# Side-chain replacements in a nanobody against an RNA methyltransferase

The target was an RNA methyltransferase sequence from Bacteroidota.

Target sequence: MAYDEFLADRARRYLNQKSVCFTEKKMIGGLCFMVNDKMCFGMHIDKNTDSSLLMARIGIDKYEEALTKPHCSEMNFTGRSMKGYVFVSAEGIDTDKELEFWLQLCLDYNPLAKKSKKRIPKKK

Starting nanobody, numbered sequentially along the chain: QVQLQESGGGLVQPGGSLRLSCAASGDTFEIFIVGWYRQSPGKQRELVATIDYRDRTEHVYSVKGRFTISRENAKNAWYLQMNSLKPEDTGVYYCHAVLLFGAESWGQGTQVTVSS

Modelled complex:
Amino acid sequence: MAYDEFLADRARRYLNQKSVCFTEKKMIGGLCFMVNDKMCFGMHIDKNTDSSLLMARIGIDKYEEALTKPHCSEMNFTGRSMKGYVFVSAEGIDTDKELEFWLQLCLDYNPLAKKSKKRIPKKK
Amino acid sequence: QVQLQESGGGLVQPGGSLRLSCAASGDTFEIFIVGWYRQSPGKQRELVATIDYRDRTEHVYSVKGRFTISRENAKNAWYLQMNSLKPEDTGVYYCHAVLLFGAESWGQGTQVTVSS
């Protein structure tokens, strides 16, 4: 599995508790939670540690402060930082209060986030 | 899942120009980095240029000033403008995407041949 179903259930419970409308999108590398047609957060199992990583879209304003917290790291692909996105390791989301802290940061940012651009259909 | 389709390859004389296109389809949600790679006969596939979700570009030294990677914001499409082509630019050019969670996708490739 590309993600931990128990972690997904914990996230679903929090979103339901907060009365947040969301959808889920399974991807090759993990699971994304969509709020207001925008990626809000995601999760996957890191191949190197065989443990969960939460991918949290928290935006630029909270980014540098978040990186000072334990178990939180920048999201980096091919040497490029994805500013406004962080990974949180399993140790940083162990309790529901810890998970809820990160999820609430994502929910707070979500109304400000830009939507993904739609693909323009080709004629015929 | 993301499918990538290259186009625009062909036969061109030295000094000529070609524009390669890469169209993405399927689950194109949050493609973060796109790159062009090339493979010459008997050699390993090598990076040519990259562009990320913030439009930061990098080009390898051998193509700087001649090749330009770009993105069309309204489409899931990326381009490689290749000018002043040389015989050593001959090879199969591949579009490559780095996706959410580090997953990768490759196109099938398009042949570029530079010869007189």
């Amino acid at each position: 599995m590309a993600y931990d179903e128990f972690l997904a259930d914990r996230a679903r419970r929090y979103l339901n508790q907060k009365s947040v409308c969301f959808t889920e999108k399974k991807m090759i590398g993990g699971l994304c939670f969509m709020v207001n047609d925008k990626m809000c957060f995601g999760m996957h199992i890191d191949k190197n540690t065989d443990s969960s990583l939460l991918m949290a879209r928290i935006g630029i304003d909270k980014y540098e402060e978040a990186l000072t917290k334990p178990h939180c790291s920048e999201m980096n692909f091919t040497g490029r930082s994805m500013k406004g996105y962080v990974f949180v390791s399993a140790e940083g989301i162990d309790t529901d209060k810890e998970l809820e802290f990160w999820l609430q940061l994502c929910l707070d940012y979500n109304p400000l986030a830009k939507k993904s651009k739609k693909r323009i259909p080709k004629k015929k | 899942q993301v499918q990538l389709q290259e186009s625009g390859g062909g036969l061109v004389q030295p000094g000529g120009s070609l524009r390669l296109s890469c169209a993405a389809s399927g689950d194109t949600f949050e493609i973060f980095i796109v790159g062009w790679y090339r493979q010459s006969p008997g050699k390993q596939r090598e990076l040519v240029a990259t562009i990320d979700y913030r439009d930061r570009t990098e080009h390898v030294y051998s193509v700087k000033g001649r090749f330009t990677i770009s993105r069309e914001n309204a489409k899931n499409a990326w381009y490689l403008q290749m000018n002043s082509l040389k015989p050593e630019d001959t090879g199969v050019y591949y579009c490559h995407a780095v996706l959410l969670f580090g997953a990768e996708s490759w196109g099938q490739g398009t042949q570029v041949t530079v010869s007189s």

All structures and binding outcomes described here were predicted by computation, and none was measured.

## Design 1: L99R

L99R was tried in CDR3. Predicted affinity for the target worsened. L99 had only grazed target F77, yet with arginine the nanobody could not be placed reliably. So marginal a contact did not explain the loss, and the starting sequence remained the current lead.

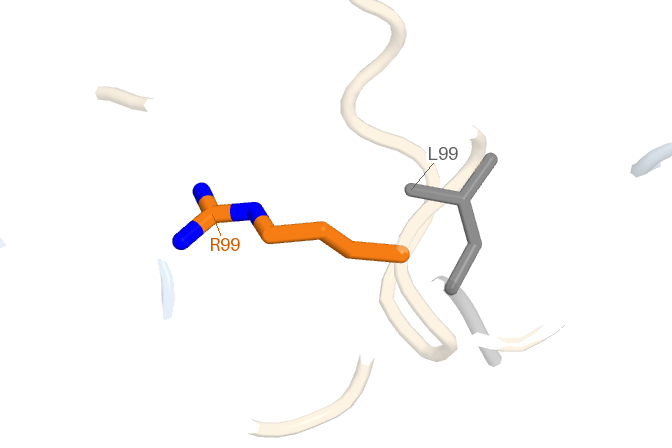
L99R, with no target residue close enough to draw; close-ups show old side chains in gray, new ones in orange and target residues in blue. Dashes in these pictures mark polar contacts in a single prediction; a bond that most other predictions lack is treated as absent in the text.

## Design 2: F101L

The next replacement was F101L, also in CDR3, and predicted binding worsened. F101 had nestled among target M27, G29 to C32, G42 to H44 and M55. Leucine gave no dependable model of the complex. Glycines leave backbone exposed, which probably suited a broad, flat ring better than a smaller, branched chain.

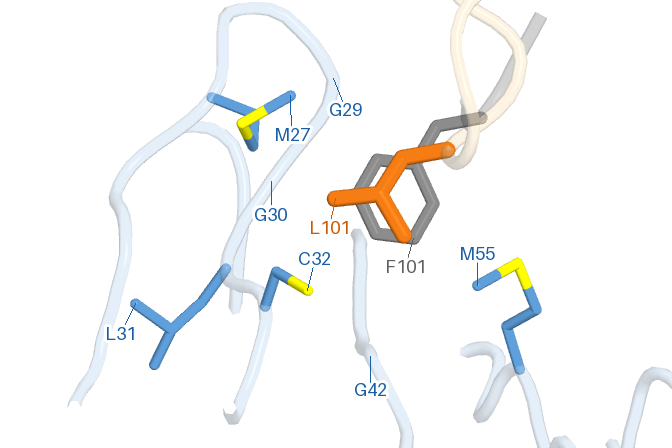
F101L beside target M27, G29 to C32, G42 and M55.

## Design 3: L99M and F101T

Following L99M and F101T, predicted binding was reduced. The binding position again became uncertain. Small, polar threonine seemed a poor substitute for the ring at 101, although its effect could not be separated from that of the methionine.

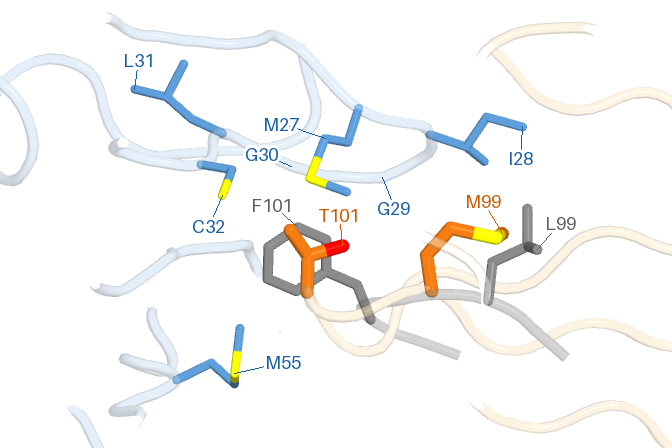
L99M and F101T near target M27 to C32 and M55.

## Design 4: A103Y

With A103Y in CDR3, the binder was predicted to hold the target more firmly. Alanine had scarcely reached target I28, whereas tyrosine lay against both I28 and G29. The larger side chain apparently covered loop surface that a methyl group had left open. This design became the current lead.

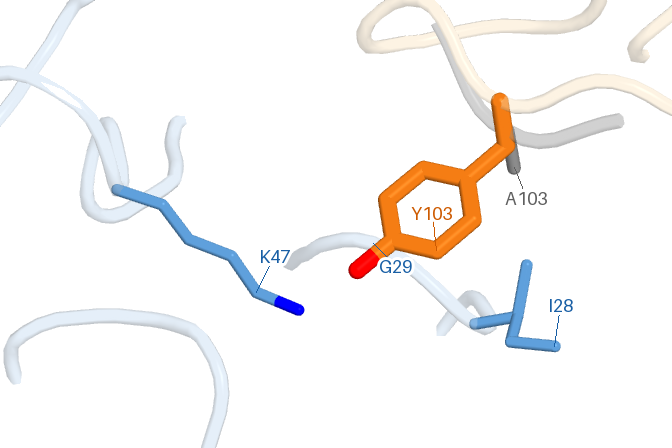
A103Y with target I28, G29 and K47.

## Design 5: R54E

R54E was introduced in CDR2. Predicted affinity improved greatly. Arginine had only brushed target I60 and K83. Glutamate formed a salt bridge with target R57, rested against and hydrogen-bonded to Y85, and used its backbone to hydrogen-bond to K114. A negative charge evidently suited this basic patch.

The nanobody also shifted. Among other changes, its Y53 moved from target M82 to M39, and its D52 picked up M82. This design, carrying A103Y and R54E, became the current lead.

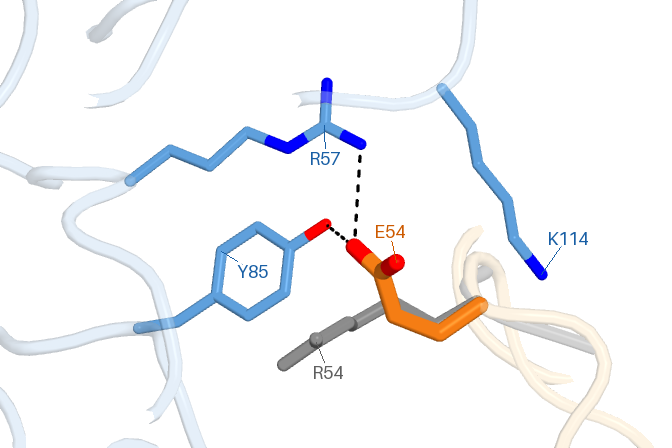
R54E with target R57, Y85 and K114, the old binder superimposed on the new pose.

## Design 6: R56V

For R56V in CDR2, predicted binding held about steady. Valine kept the backbone hydrogen bond to target R80 but lost arginine's bond to the backbone of target K83. It also removed a positive charge from beside R80, so relief of repulsion may have offset the loss. The current lead was retained.

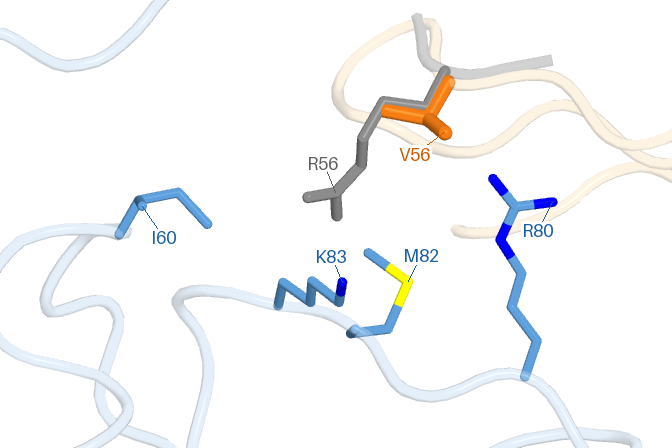
R56V among target I60, R80, M82 and K83.

## Design 7: E30N and F101L

Following E30N in CDR1 and F101L, predicted binding was reduced. Asparagine preserved glutamate's contact with target M27. Leucine still reached target G29 and H44 but lost G30, L31, G42 and M43, while binder L100 lost target C32 and M39. Since F101L alone had already fared worse, it was the likelier cause.

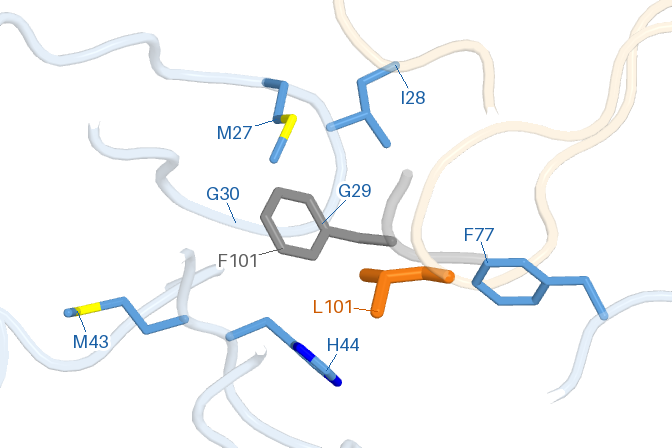
F101L with target M27 to G30, M43, H44 and F77.

## Design 8: T28V and D52W

With T28V in CDR1 and D52W in CDR2, the modelled binder held the target less firmly. Valine gave up threonine's contact with target K25. Tryptophan still lay against target R80 and M82 but could not reproduce aspartate's salt bridge with R80, and binder R56 lost its hydrogen bonds to target R80 and K83. The missing charge pair was a plausible cause, though neither replacement was tested alone.

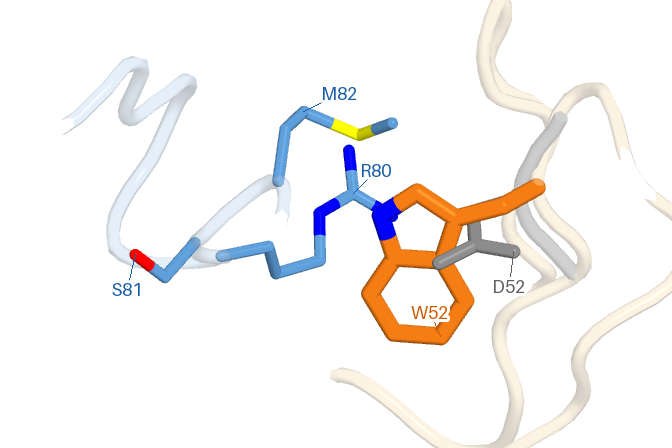
D52W beside target R80, S81 and M82.

## Design 9: E54A

E54A was tried next. Predicted affinity worsened. Alanine made no lasting contact where glutamate had engaged target R57, Y85 and K114. Since alanine is uncharged, the result suggested that R54E had done more than remove a positive charge: the carboxylate itself contributed.

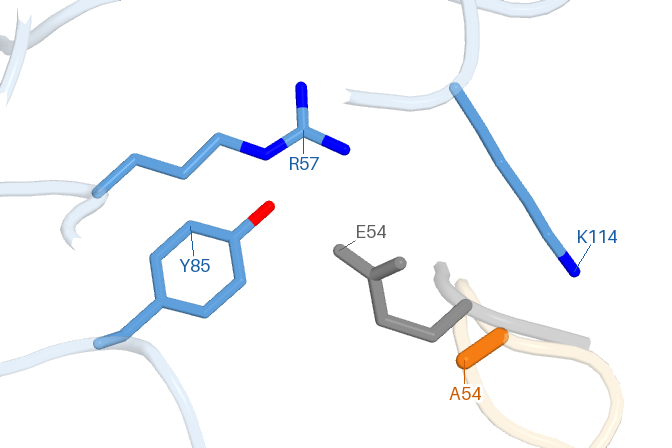
E54A with target R57, Y85 and K114.

## Design 10: E30L

In the case of E30L, predicted binding was roughly maintained. Leucine kept the contact with target M27 and added C32 and M39, while binder L99 lost target I28. Nonpolar contact suited these sulfur-containing residues but brought no net gain, and the replacement was not kept.

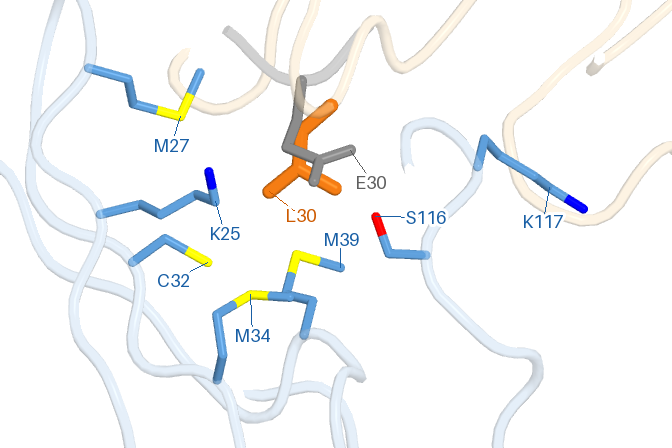
E30L near target K25, M27, C32, M34 and M39.

## Design 11: F32P

Following F32P in CDR1, predicted binding was sharply reduced. Phenylalanine had touched target M75, F77, M82 and Y85, of which proline kept F77 and M82. Binder D52 also lost its salt bridge with target R80. Proline restricts the backbone and lacks an amide hydrogen, so it may have disturbed the loop and its neighbours.

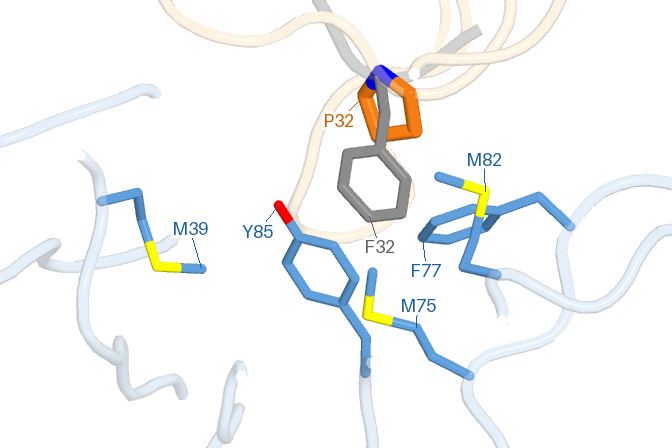
F32P among target M39, M75, F77, M82 and Y85.

## Design 12: F29S and F32V

With F29S and F32V in CDR1, the binder was expected to hold the target more firmly. F29 had been making only a glancing contact with target M27, whereas serine hydrogen-bonded to target K25. Valine retained only target F77, and binder E30 gained a hydrogen bond to the backbone of target I28.

Neither replacement could be credited alone. The ring at 32 was dispensable in this pairing, however, suggesting that F32P had suffered from proline itself more than from lost packing. Both replacements joined the current lead.

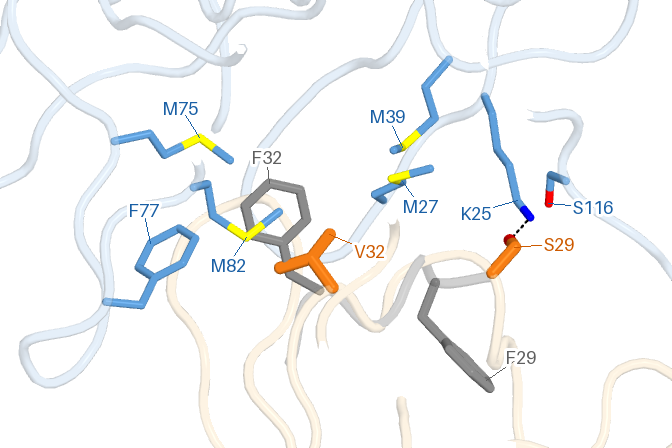
F29S and F32V with target K25, M27, M39, M75, F77 and M82.

## Design 13: T50E

T50E was introduced in CDR2. Predicted affinity was essentially unchanged. Threonine's hydrogen bond to target R80 gave way to a salt bridge and side-chain contact, while binder D52 lost its packing against R80. With D52 already pairing with that arginine, another acid may have been redundant. The current lead stood.

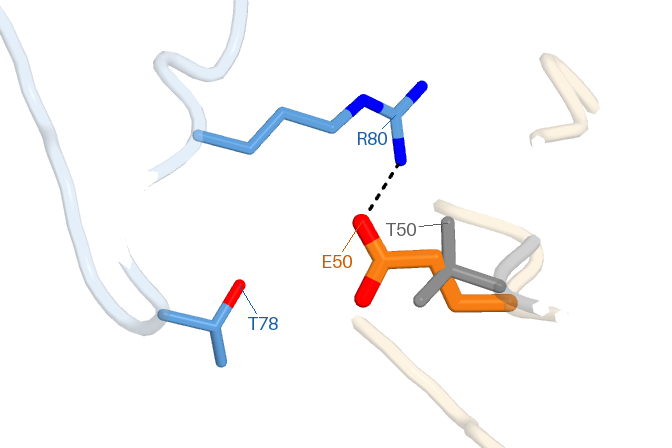
T50E beside target T78 and R80.

## Design 14: S29V

For S29V, predicted binding stayed about the same. Valine leaned against target K25 instead of hydrogen-bonding to it, and binder Y53 lost a hydrogen bond to target S116. Serine was kept, but its hydroxyl appeared unnecessary and was therefore unlikely to explain the gain in design 12.

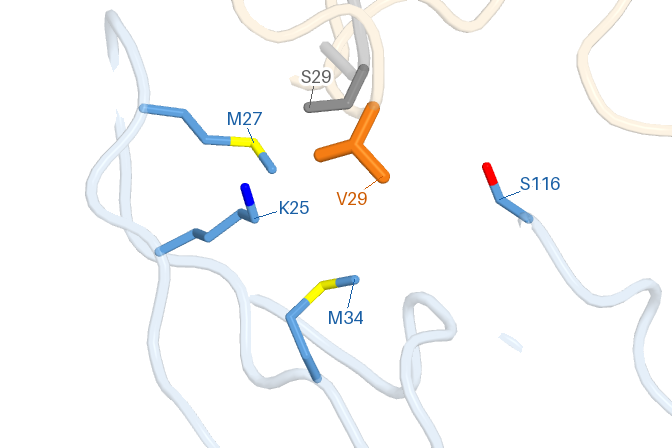
S29V near target K25, M27, M34 and S116.

## Design 15: D27K and E54S

Following D27K in CDR1 and E54S, predicted binding fell steeply. Lysine reached target I28, where aspartate had made no consistent contact. Serine lost glutamate's interactions with target R57 and Y85, and binder Y53 lost target M39 and its hydrogen bond to S116. The result agreed with E54A, although added positive charge against a lysine-rich target may have deepened the loss.

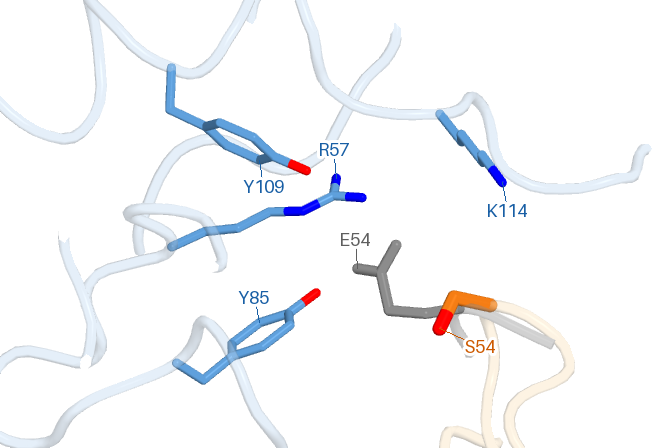
E54S with target R57, Y85, Y109 and K114.

## Design 16: L100F

With L100F in CDR3, the modelled binder held the target about as firmly. Phenylalanine kept leucine's contacts with target M27, M39 and M55 but lost C32. Binder F101 picked up target C32 and M55 while losing G42. The larger residue seemed merely to redistribute the packing, and it was not adopted.

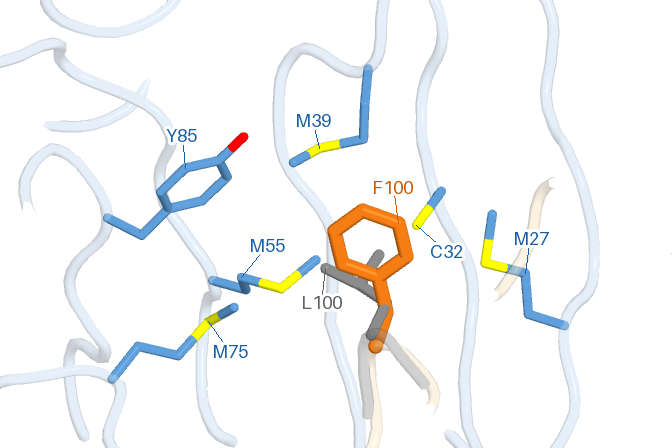
L100F among target M27, C32, M39, M55, M75 and Y85.

## What the predictions favored

The best was design 12, carrying F29S, F32V, R54E and A103Y. Its interface was modelled with confidence, and its predicted binding was far better than that of the starting nanobody.

Final sequence: QVQLQESGGGLVQPGGSLRLSCAASGDTSEIVIVGWYRQSPGKQRELVATIDYEDRTEHVYSVKGRFTISRENAKNAWYLQMNSLKPEDTGVYYCHAVLLFGYESWGQGTQVTVSS

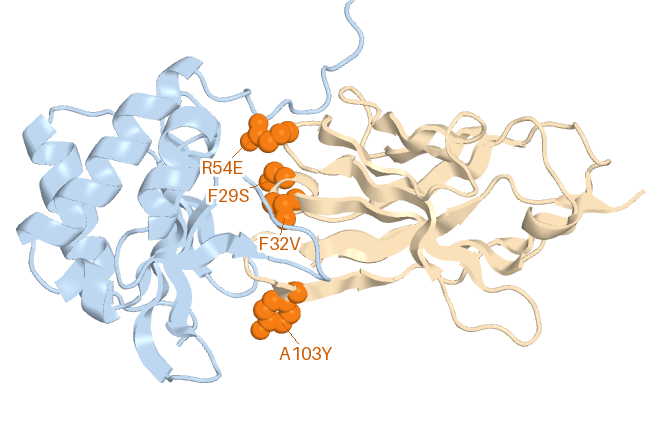
The final complex, with the target in pale blue, the binder in pale orange and the replaced side chains as orange spheres.

The predictions favored acidic CDR2 residues against the target's arginines. The clearest case was binder E54, paired with target R57 and hydrogen-bonded to Y85. Binder D52 paired with target R80, although its value was never isolated, and another acid at 50 brought no clear gain.

In CDR3, they favored aromatic rings: binder F101 against target G29 to L31 and G42 to H44, and binder Y103 over the target's I28–G29 loop. Either leucine or phenylalanine at binder position 100 suited the methionine-rich patch beside them.

In CDR1, they favored smaller residues at 29 and 32, introduced together, with serine or valine at 29 facing target K25 and valine at 32 against target F77. Binder positions 30 and 56 tolerated leucine and valine, respectively.

The predictions argued against removing the acid at binder position 54, shrinking F101, or placing proline at 32 or arginine at 99, and less certainly against tryptophan at 52.